# Designing a minibinder against arsenate reductase

Target, arsenate reductase from Actinomycetota: MTNSDRFNIDDELNAKMAGGIEPVVWFNPACSKCRTTQSILAERGVDASYVDYQLEPPSVADLQRVQAMLGATNPRVMARTGEVLWGELELDDATDEEVLEALAANPSLIERPIVVVGDKAVIARPPDRVLELIEPSAD

Starting binder: SPEMERLRERVREFIAYNRERLRGVTNAELREKVKEKMALVNEAQRENLRFFYGMVLYFDEPDDMDPEVVRRALALMEEPSRALIEGILDDLQ

All structures and changes in binding described here are computer predictions, not laboratory measurements.

## Lysine 35 to methionine and glycine 54 to threonine

Problem: The binder's Lys35, in helix 2, forms a salt bridge with target Glu56. Its Gly54, in helix 3, grazes target Asn28, Ala30 and Gln54. How do methionine and threonine fare in their places?

Solution: The variant ranks worse than the start and has no reliable bound structure. Lost charge pairing or crowding at position 54 could be responsible, but this trial cannot separate them.

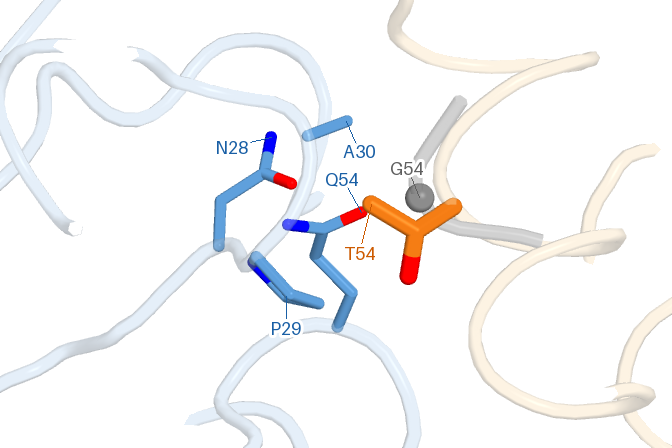
Glycine 54 (gray) to threonine (orange), with target Asn28, Pro29, Ala30 and Gln54 (blue). These views use one predicted model apiece and draw its polar contacts as dashes; the text follows the consensus of the predictions, so the two can differ.

## Serine 1 to asparagine and methionine 38 to alanine

Problem: The binder's terminal Ser1 makes no lasting contact, while Met38 in helix 2 rests against target Leu55. What do asparagine and alanine do here?

Solution: Together they are predicted to weaken binding greatly, leaving the binder's placement uncertain. Lost hydrophobic contact with Leu55 is plausible, although neither substitution is tested alone.

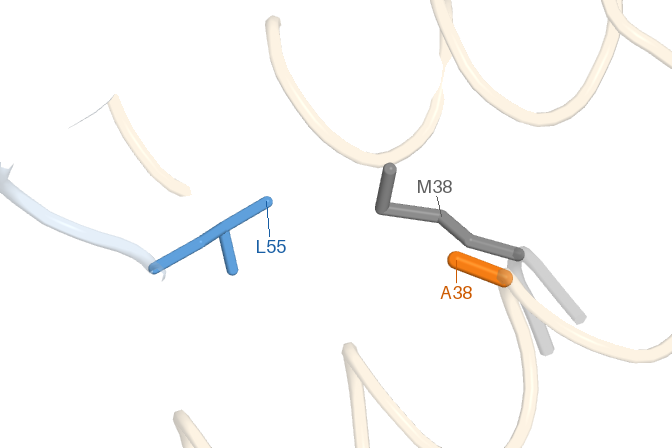
Methionine 38 to alanine, beside target Leu55.

## Arginine 31 to lysine

Problem: Arg31, in binder helix 2, lies against target Leu55 and Pro57. How does lysine compare?

Solution: Lysine is inferior by the score, and its contacts cannot be assigned. Since the charge is preserved, arginine's longer reach and flat end probably matter for packing.

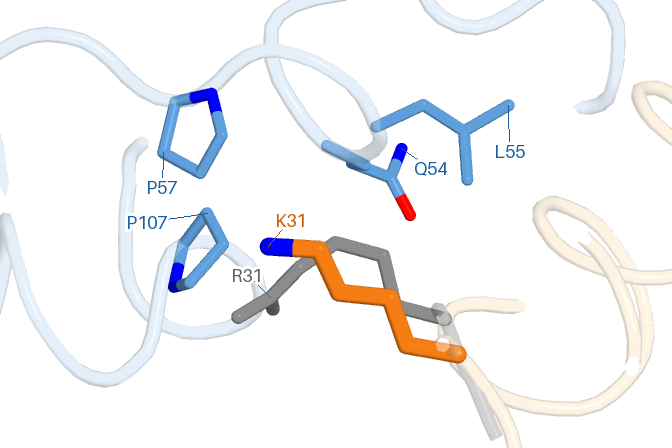
Arginine 31 to lysine, near target Leu55 and Pro57.

## Lysine 35 to phenylalanine

Problem: What happens when binder Lys35, the partner of target Glu56, becomes phenylalanine?

Solution: The design ranks far worse, so the start remains the best design so far. No dependable complex emerges, but a nonpolar ring presumably cannot replace the attraction to glutamate.

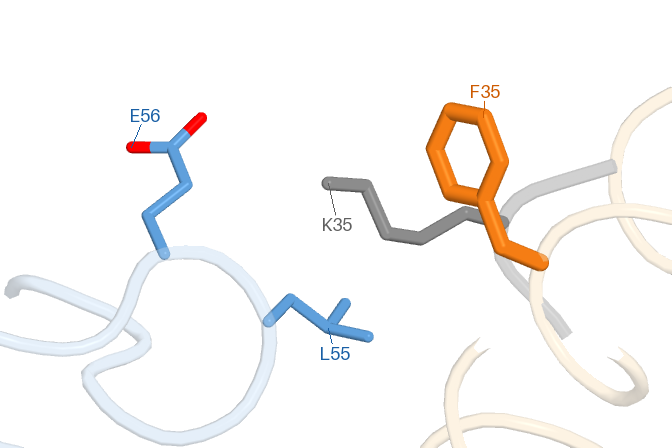
Lysine 35 to phenylalanine, with target Leu55 and Glu56.

## Valine 69 to phenylalanine

Problem: Val69, in binder helix 4, only brushes target Ala30 and Arg35. What does phenylalanine change?

Solution: This is a far better predicted binder and becomes the best design so far. The ring settles against Ala30, apparently spanning a gap that valine leaves. Elsewhere, binder Glu61 gains salt bridges with target Arg112 and Arg125, while binder Asp60 approaches the similarly charged target Glu83.

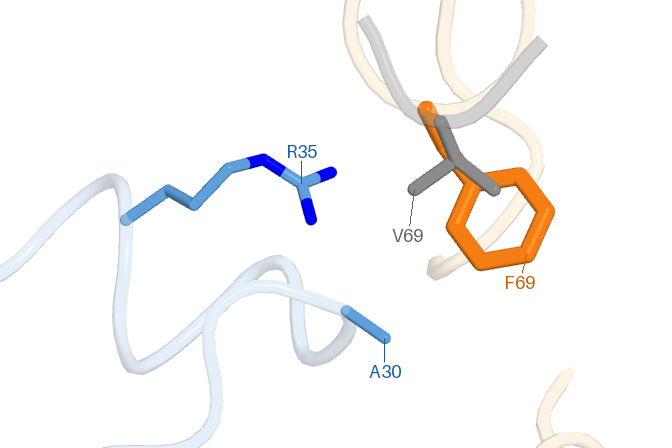
Valine 69 to phenylalanine, with target Ala30 and Arg35.

## Aspartate 60 to tyrosine

Problem: Asp60, in the binder loop after helix 3, pairs with target Arg80 but sits near target Glu83. How does uncharged tyrosine fare?

Solution: It is predicted to bind worse. Tyrosine finds no stable contact, and binder Glu61 loses target Arg112. The attraction to Arg80 seems to outweigh any repulsion from Glu83.

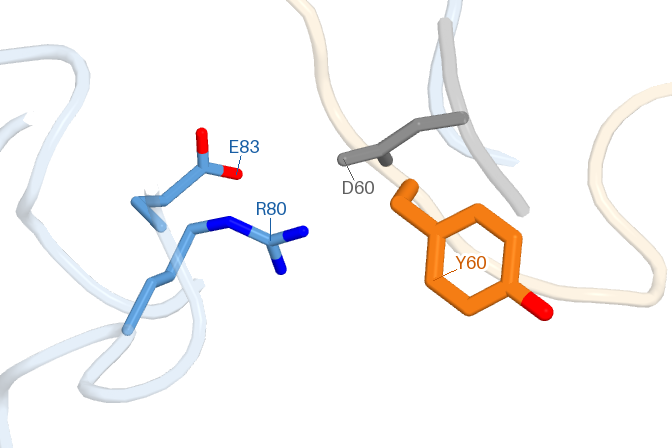
Aspartate 60 to tyrosine, with target Arg80 and Glu83.

## Glutamate 61 to aspartate

Problem: Glu61, in the same binder loop, forms salt bridges with target Arg112 and Arg125. What follows from shortening it to aspartate?

Solution: The ranking hardly moves, and glutamate stays. Aspartate keeps only the Arg125 bridge, suggesting that this position's link to Arg112 adds little.

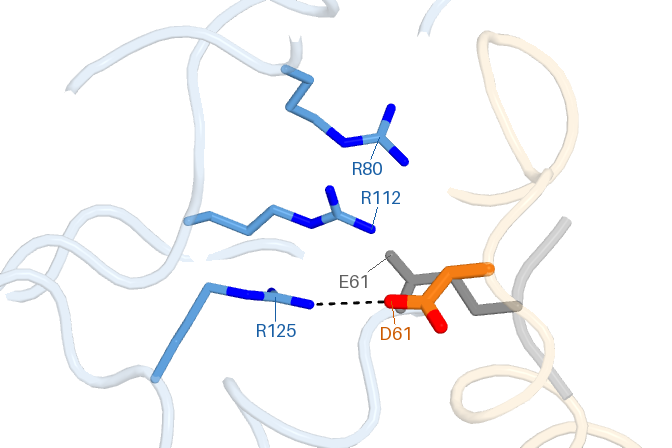
Glutamate 61 to aspartate, near target Arg112 and Arg125.

## Phenylalanine 51 to valine

Problem: Phe51, in binder helix 3, covers target Pro29 and Ala30. How does valine compare?

Solution: Valine makes a much poorer predicted binder. It touches only Pro29, and binder Glu61 loses its bridge to target Arg112. The side chain is probably too short to cover this nonpolar patch.

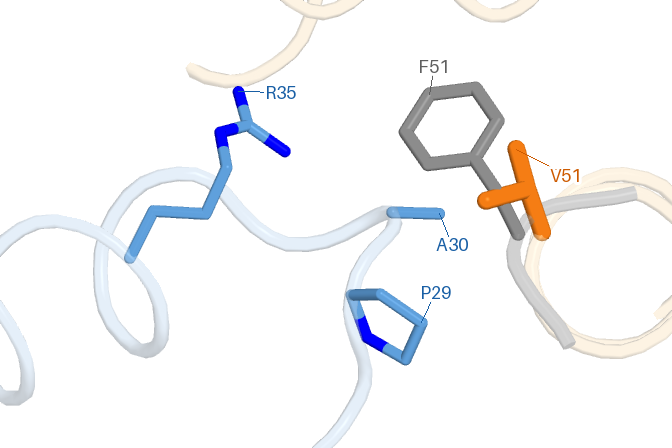
Phenylalanine 51 to valine, beside target Pro29 and Ala30.

## Phenylalanine 69 to tryptophan

Problem: Binder Phe69 sits against target Ala30. What is the effect of the larger tryptophan?

Solution: The variant is far inferior by the score and cannot be placed reliably on the target. The space may be limited, with valine underfilling it and tryptophan exceeding it.

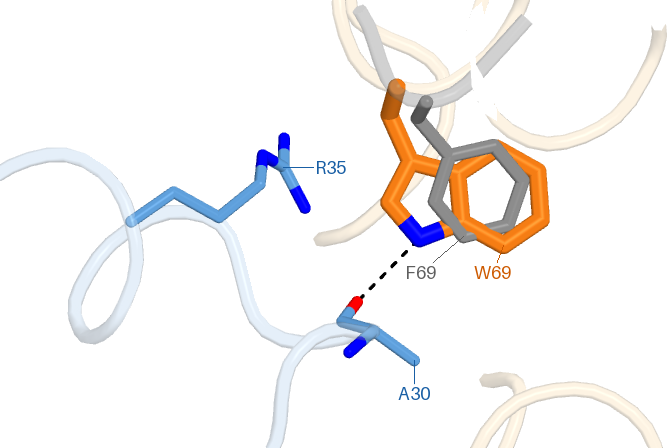
Phenylalanine 69 to tryptophan, with target Ala30 and Arg35.

## Aspartate 64 to glutamine

Problem: Asp64, in the binder loop, touches target Cys31 and hydrogen bonds to the backbone and side chain of target Ser32. What does glutamine do?

Solution: Predicted binding is about the same, and aspartate is retained. Glutamine only skims target Ser32 and Arg112, and binder Glu61 loses its salt bridges. The contacts do not explain why these losses cost so little.

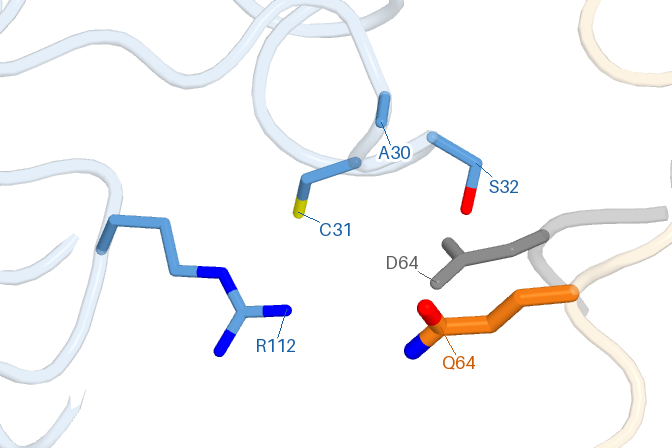
Aspartate 64 to glutamine, near target Cys31, Ser32 and Arg112.

## Phenylalanine 51 to tyrosine

Problem: Binder Phe51 lies over target Pro29 and Ala30. What happens when tyrosine adds a hydroxyl?

Solution: The design ranks worse. Tyrosine keeps the packing and adds a hydrogen bond to the Pro29 backbone, while binder Glu61 loses target Arg112. The new bond may not repay the cost of stripping water from the hydroxyl.

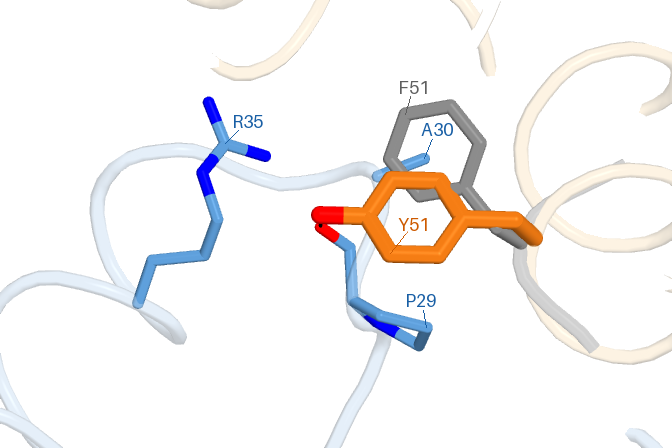
Phenylalanine 51 to tyrosine, beside target Pro29 and Ala30.

## Arginine 50 to leucine

Problem: Arg50, in binder helix 3, makes glancing contact with target Pro29, Asp52 and Leu55. How does leucine fare?

Solution: The substitution is predicted to weaken binding. Leucine does nestle against Leu55, so packing offers no explanation. Perhaps arginine's charge helps near the acidic Asp52.

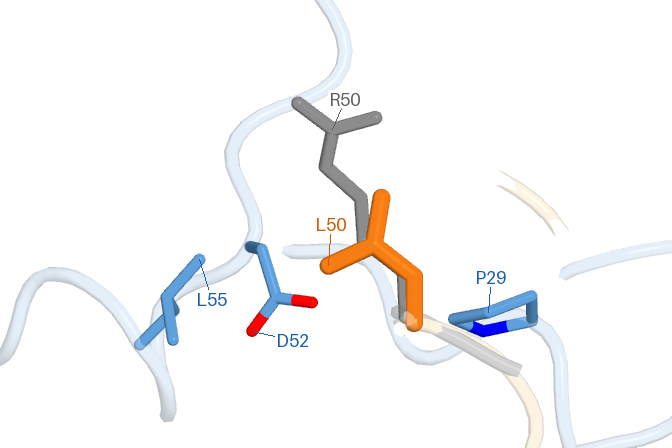
Arginine 50 to leucine, with target Pro29, Asp52 and Leu55.

## Aspartate 64 to histidine

Problem: Binder Asp64 engages target Cys31 and Ser32. What if it becomes histidine?

Solution: The result is a poorer predicted binder. Histidine loses those contacts and merely grazes target Ala30 and Arg112. Because glutamine also gives up the hydrogen bonds without penalty, an awkward fit of the ring is the likelier cause.

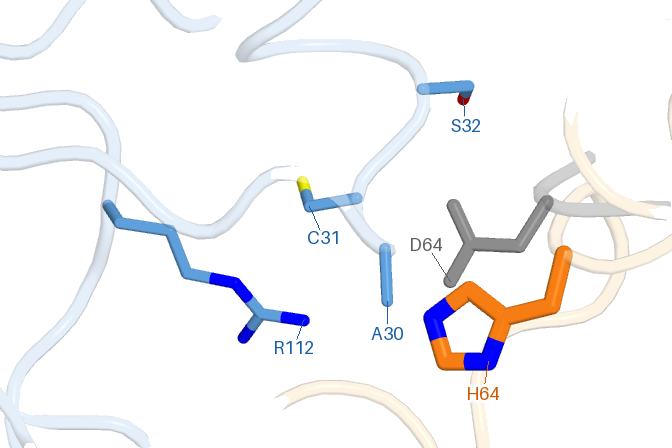
Aspartate 64 to histidine, with target Ala30, Cys31, Ser32 and Arg112.

## Tyrosine 58 to asparagine

Problem: Tyr58, in the binder loop, leans on target Gln54 and Ser108, hydrogen bonding to Gln54 and the Ser108 backbone. How does asparagine compare?

Solution: Asparagine ranks far better and is carried forward with Phe69. It keeps those hydrogen bonds, adds others to target Asn28 and Arg112, and touches target Arg80. A compact amide that both donates and accepts hydrogen bonds seems to suit this polar site better than a ring.

Nearby, binder Leu57 now meets target Gln54. Binder Asp60 takes over the bridges to target Arg112 and Arg125 from binder Glu61 and is no longer close to target Glu83.

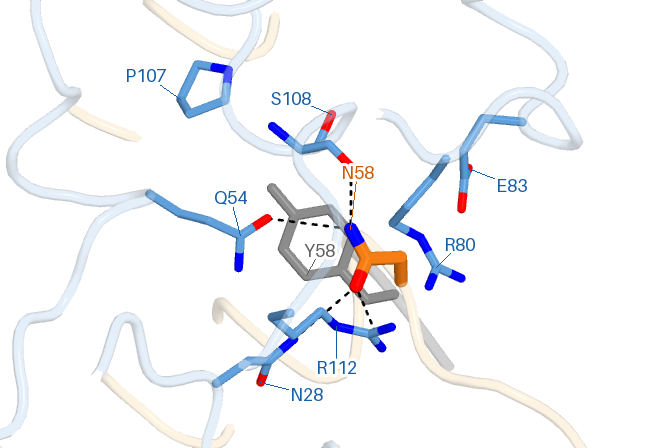
Tyrosine 58 to asparagine, among target Asn28, Gln54, Arg80, Ser108 and Arg112.

## Tyrosine 53 to histidine and aspartate 63 to glutamate

Problem: Tyr53, in binder helix 3, rests on target Gln54 and Leu55. Asp63, in the binder loop, pairs with target Lys33 and hydrogen bonds through its backbone to target Ser32. What do histidine and glutamate change?

Solution: The pair is superior by the score, and both join the best design so far. The old contacts persist, and Glu63 also reaches target Arg125. Binder Asn27 gains contact with target Pro107, and the backbone of binder Gly54 hydrogen bonds to target Asn28. Glutamate's length may help, but neither substitution can be credited alone.

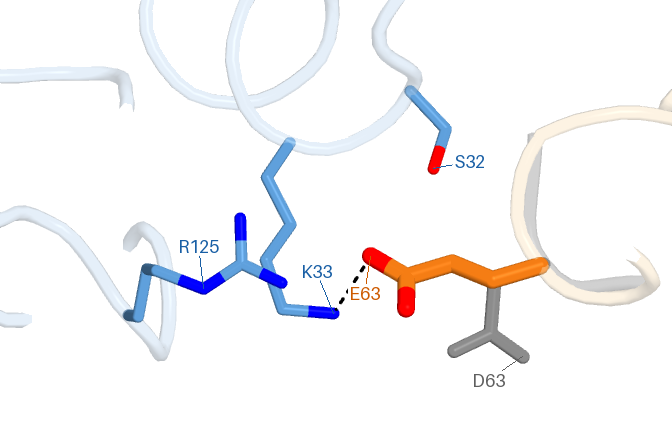
Aspartate 63 to glutamate, with target Ser32, Lys33 and Arg125.

## Phenylalanine 51 to leucine

Problem: Binder Phe51 still covers target Pro29 and Ala30. How does leucine fare?

Solution: The two rank about equally, and phenylalanine stays. Leucine reaches both residues, although binder Glu68 stops packing against target Arg35. Nonpolar reach appears to matter more here than aromaticity.

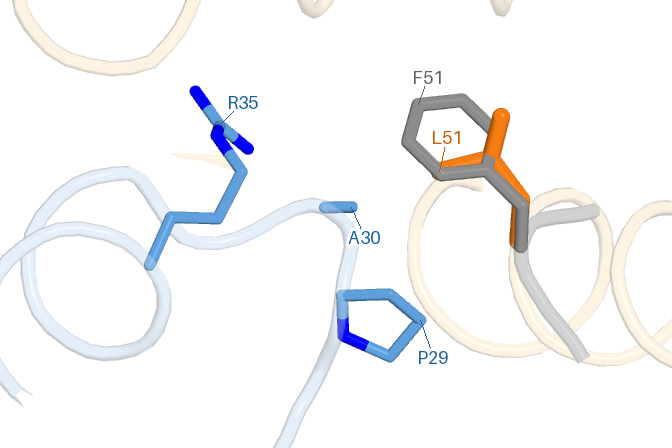
Phenylalanine 51 to leucine, beside target Pro29 and Ala30.

## What this target wants from a binder

The best design overall carries His53, Asn58, Glu63 and Phe69, ranks far better than the start and has a confidently predicted interface.

Its sequence: SPEMERLRERVREFIAYNRERLRGVTNAELREKVKEKMALVNEAQRENLRFFHGMVLNFDEPEDMDPEFVRRALALMEEPSRALIEGILDDLQ

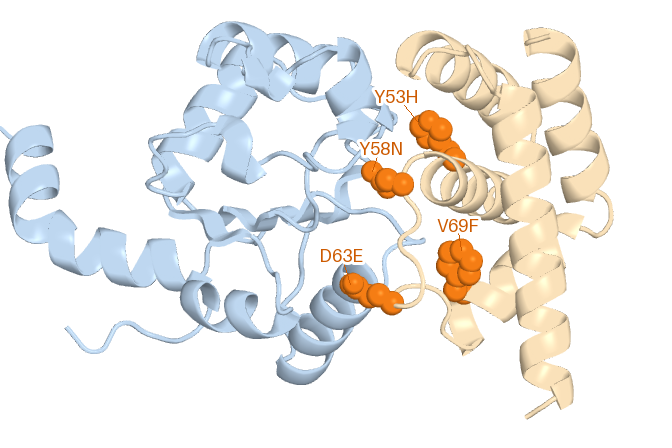
The final complex, with the target pale blue, the binder pale orange and side chains that differ from the start as orange spheres.

The predictions favor well-sized nonpolar side chains over target Pro29 and Ala30: phenylalanine or leucine at binder position 51, and phenylalanine at 69. At binder position 58 they favor a small amide that hydrogen bonds among target Asn28, Gln54, Ser108 and Arg112.

They also favor an acidic binder loop, with Asp60 and Glu63 facing target Lys33, Arg80, Arg112 and Arg125. Binder positions 61 and 64 tolerate some change. Along target Leu55, Glu56 and Pro57, they support keeping binder Arg31, Lys35 and probably Met38.

The predictions argue against valine or tyrosine at binder position 51, valine or tryptophan at 69, leucine at 50, histidine at 64, and trading the charges at 35 or 60 for aromatic rings.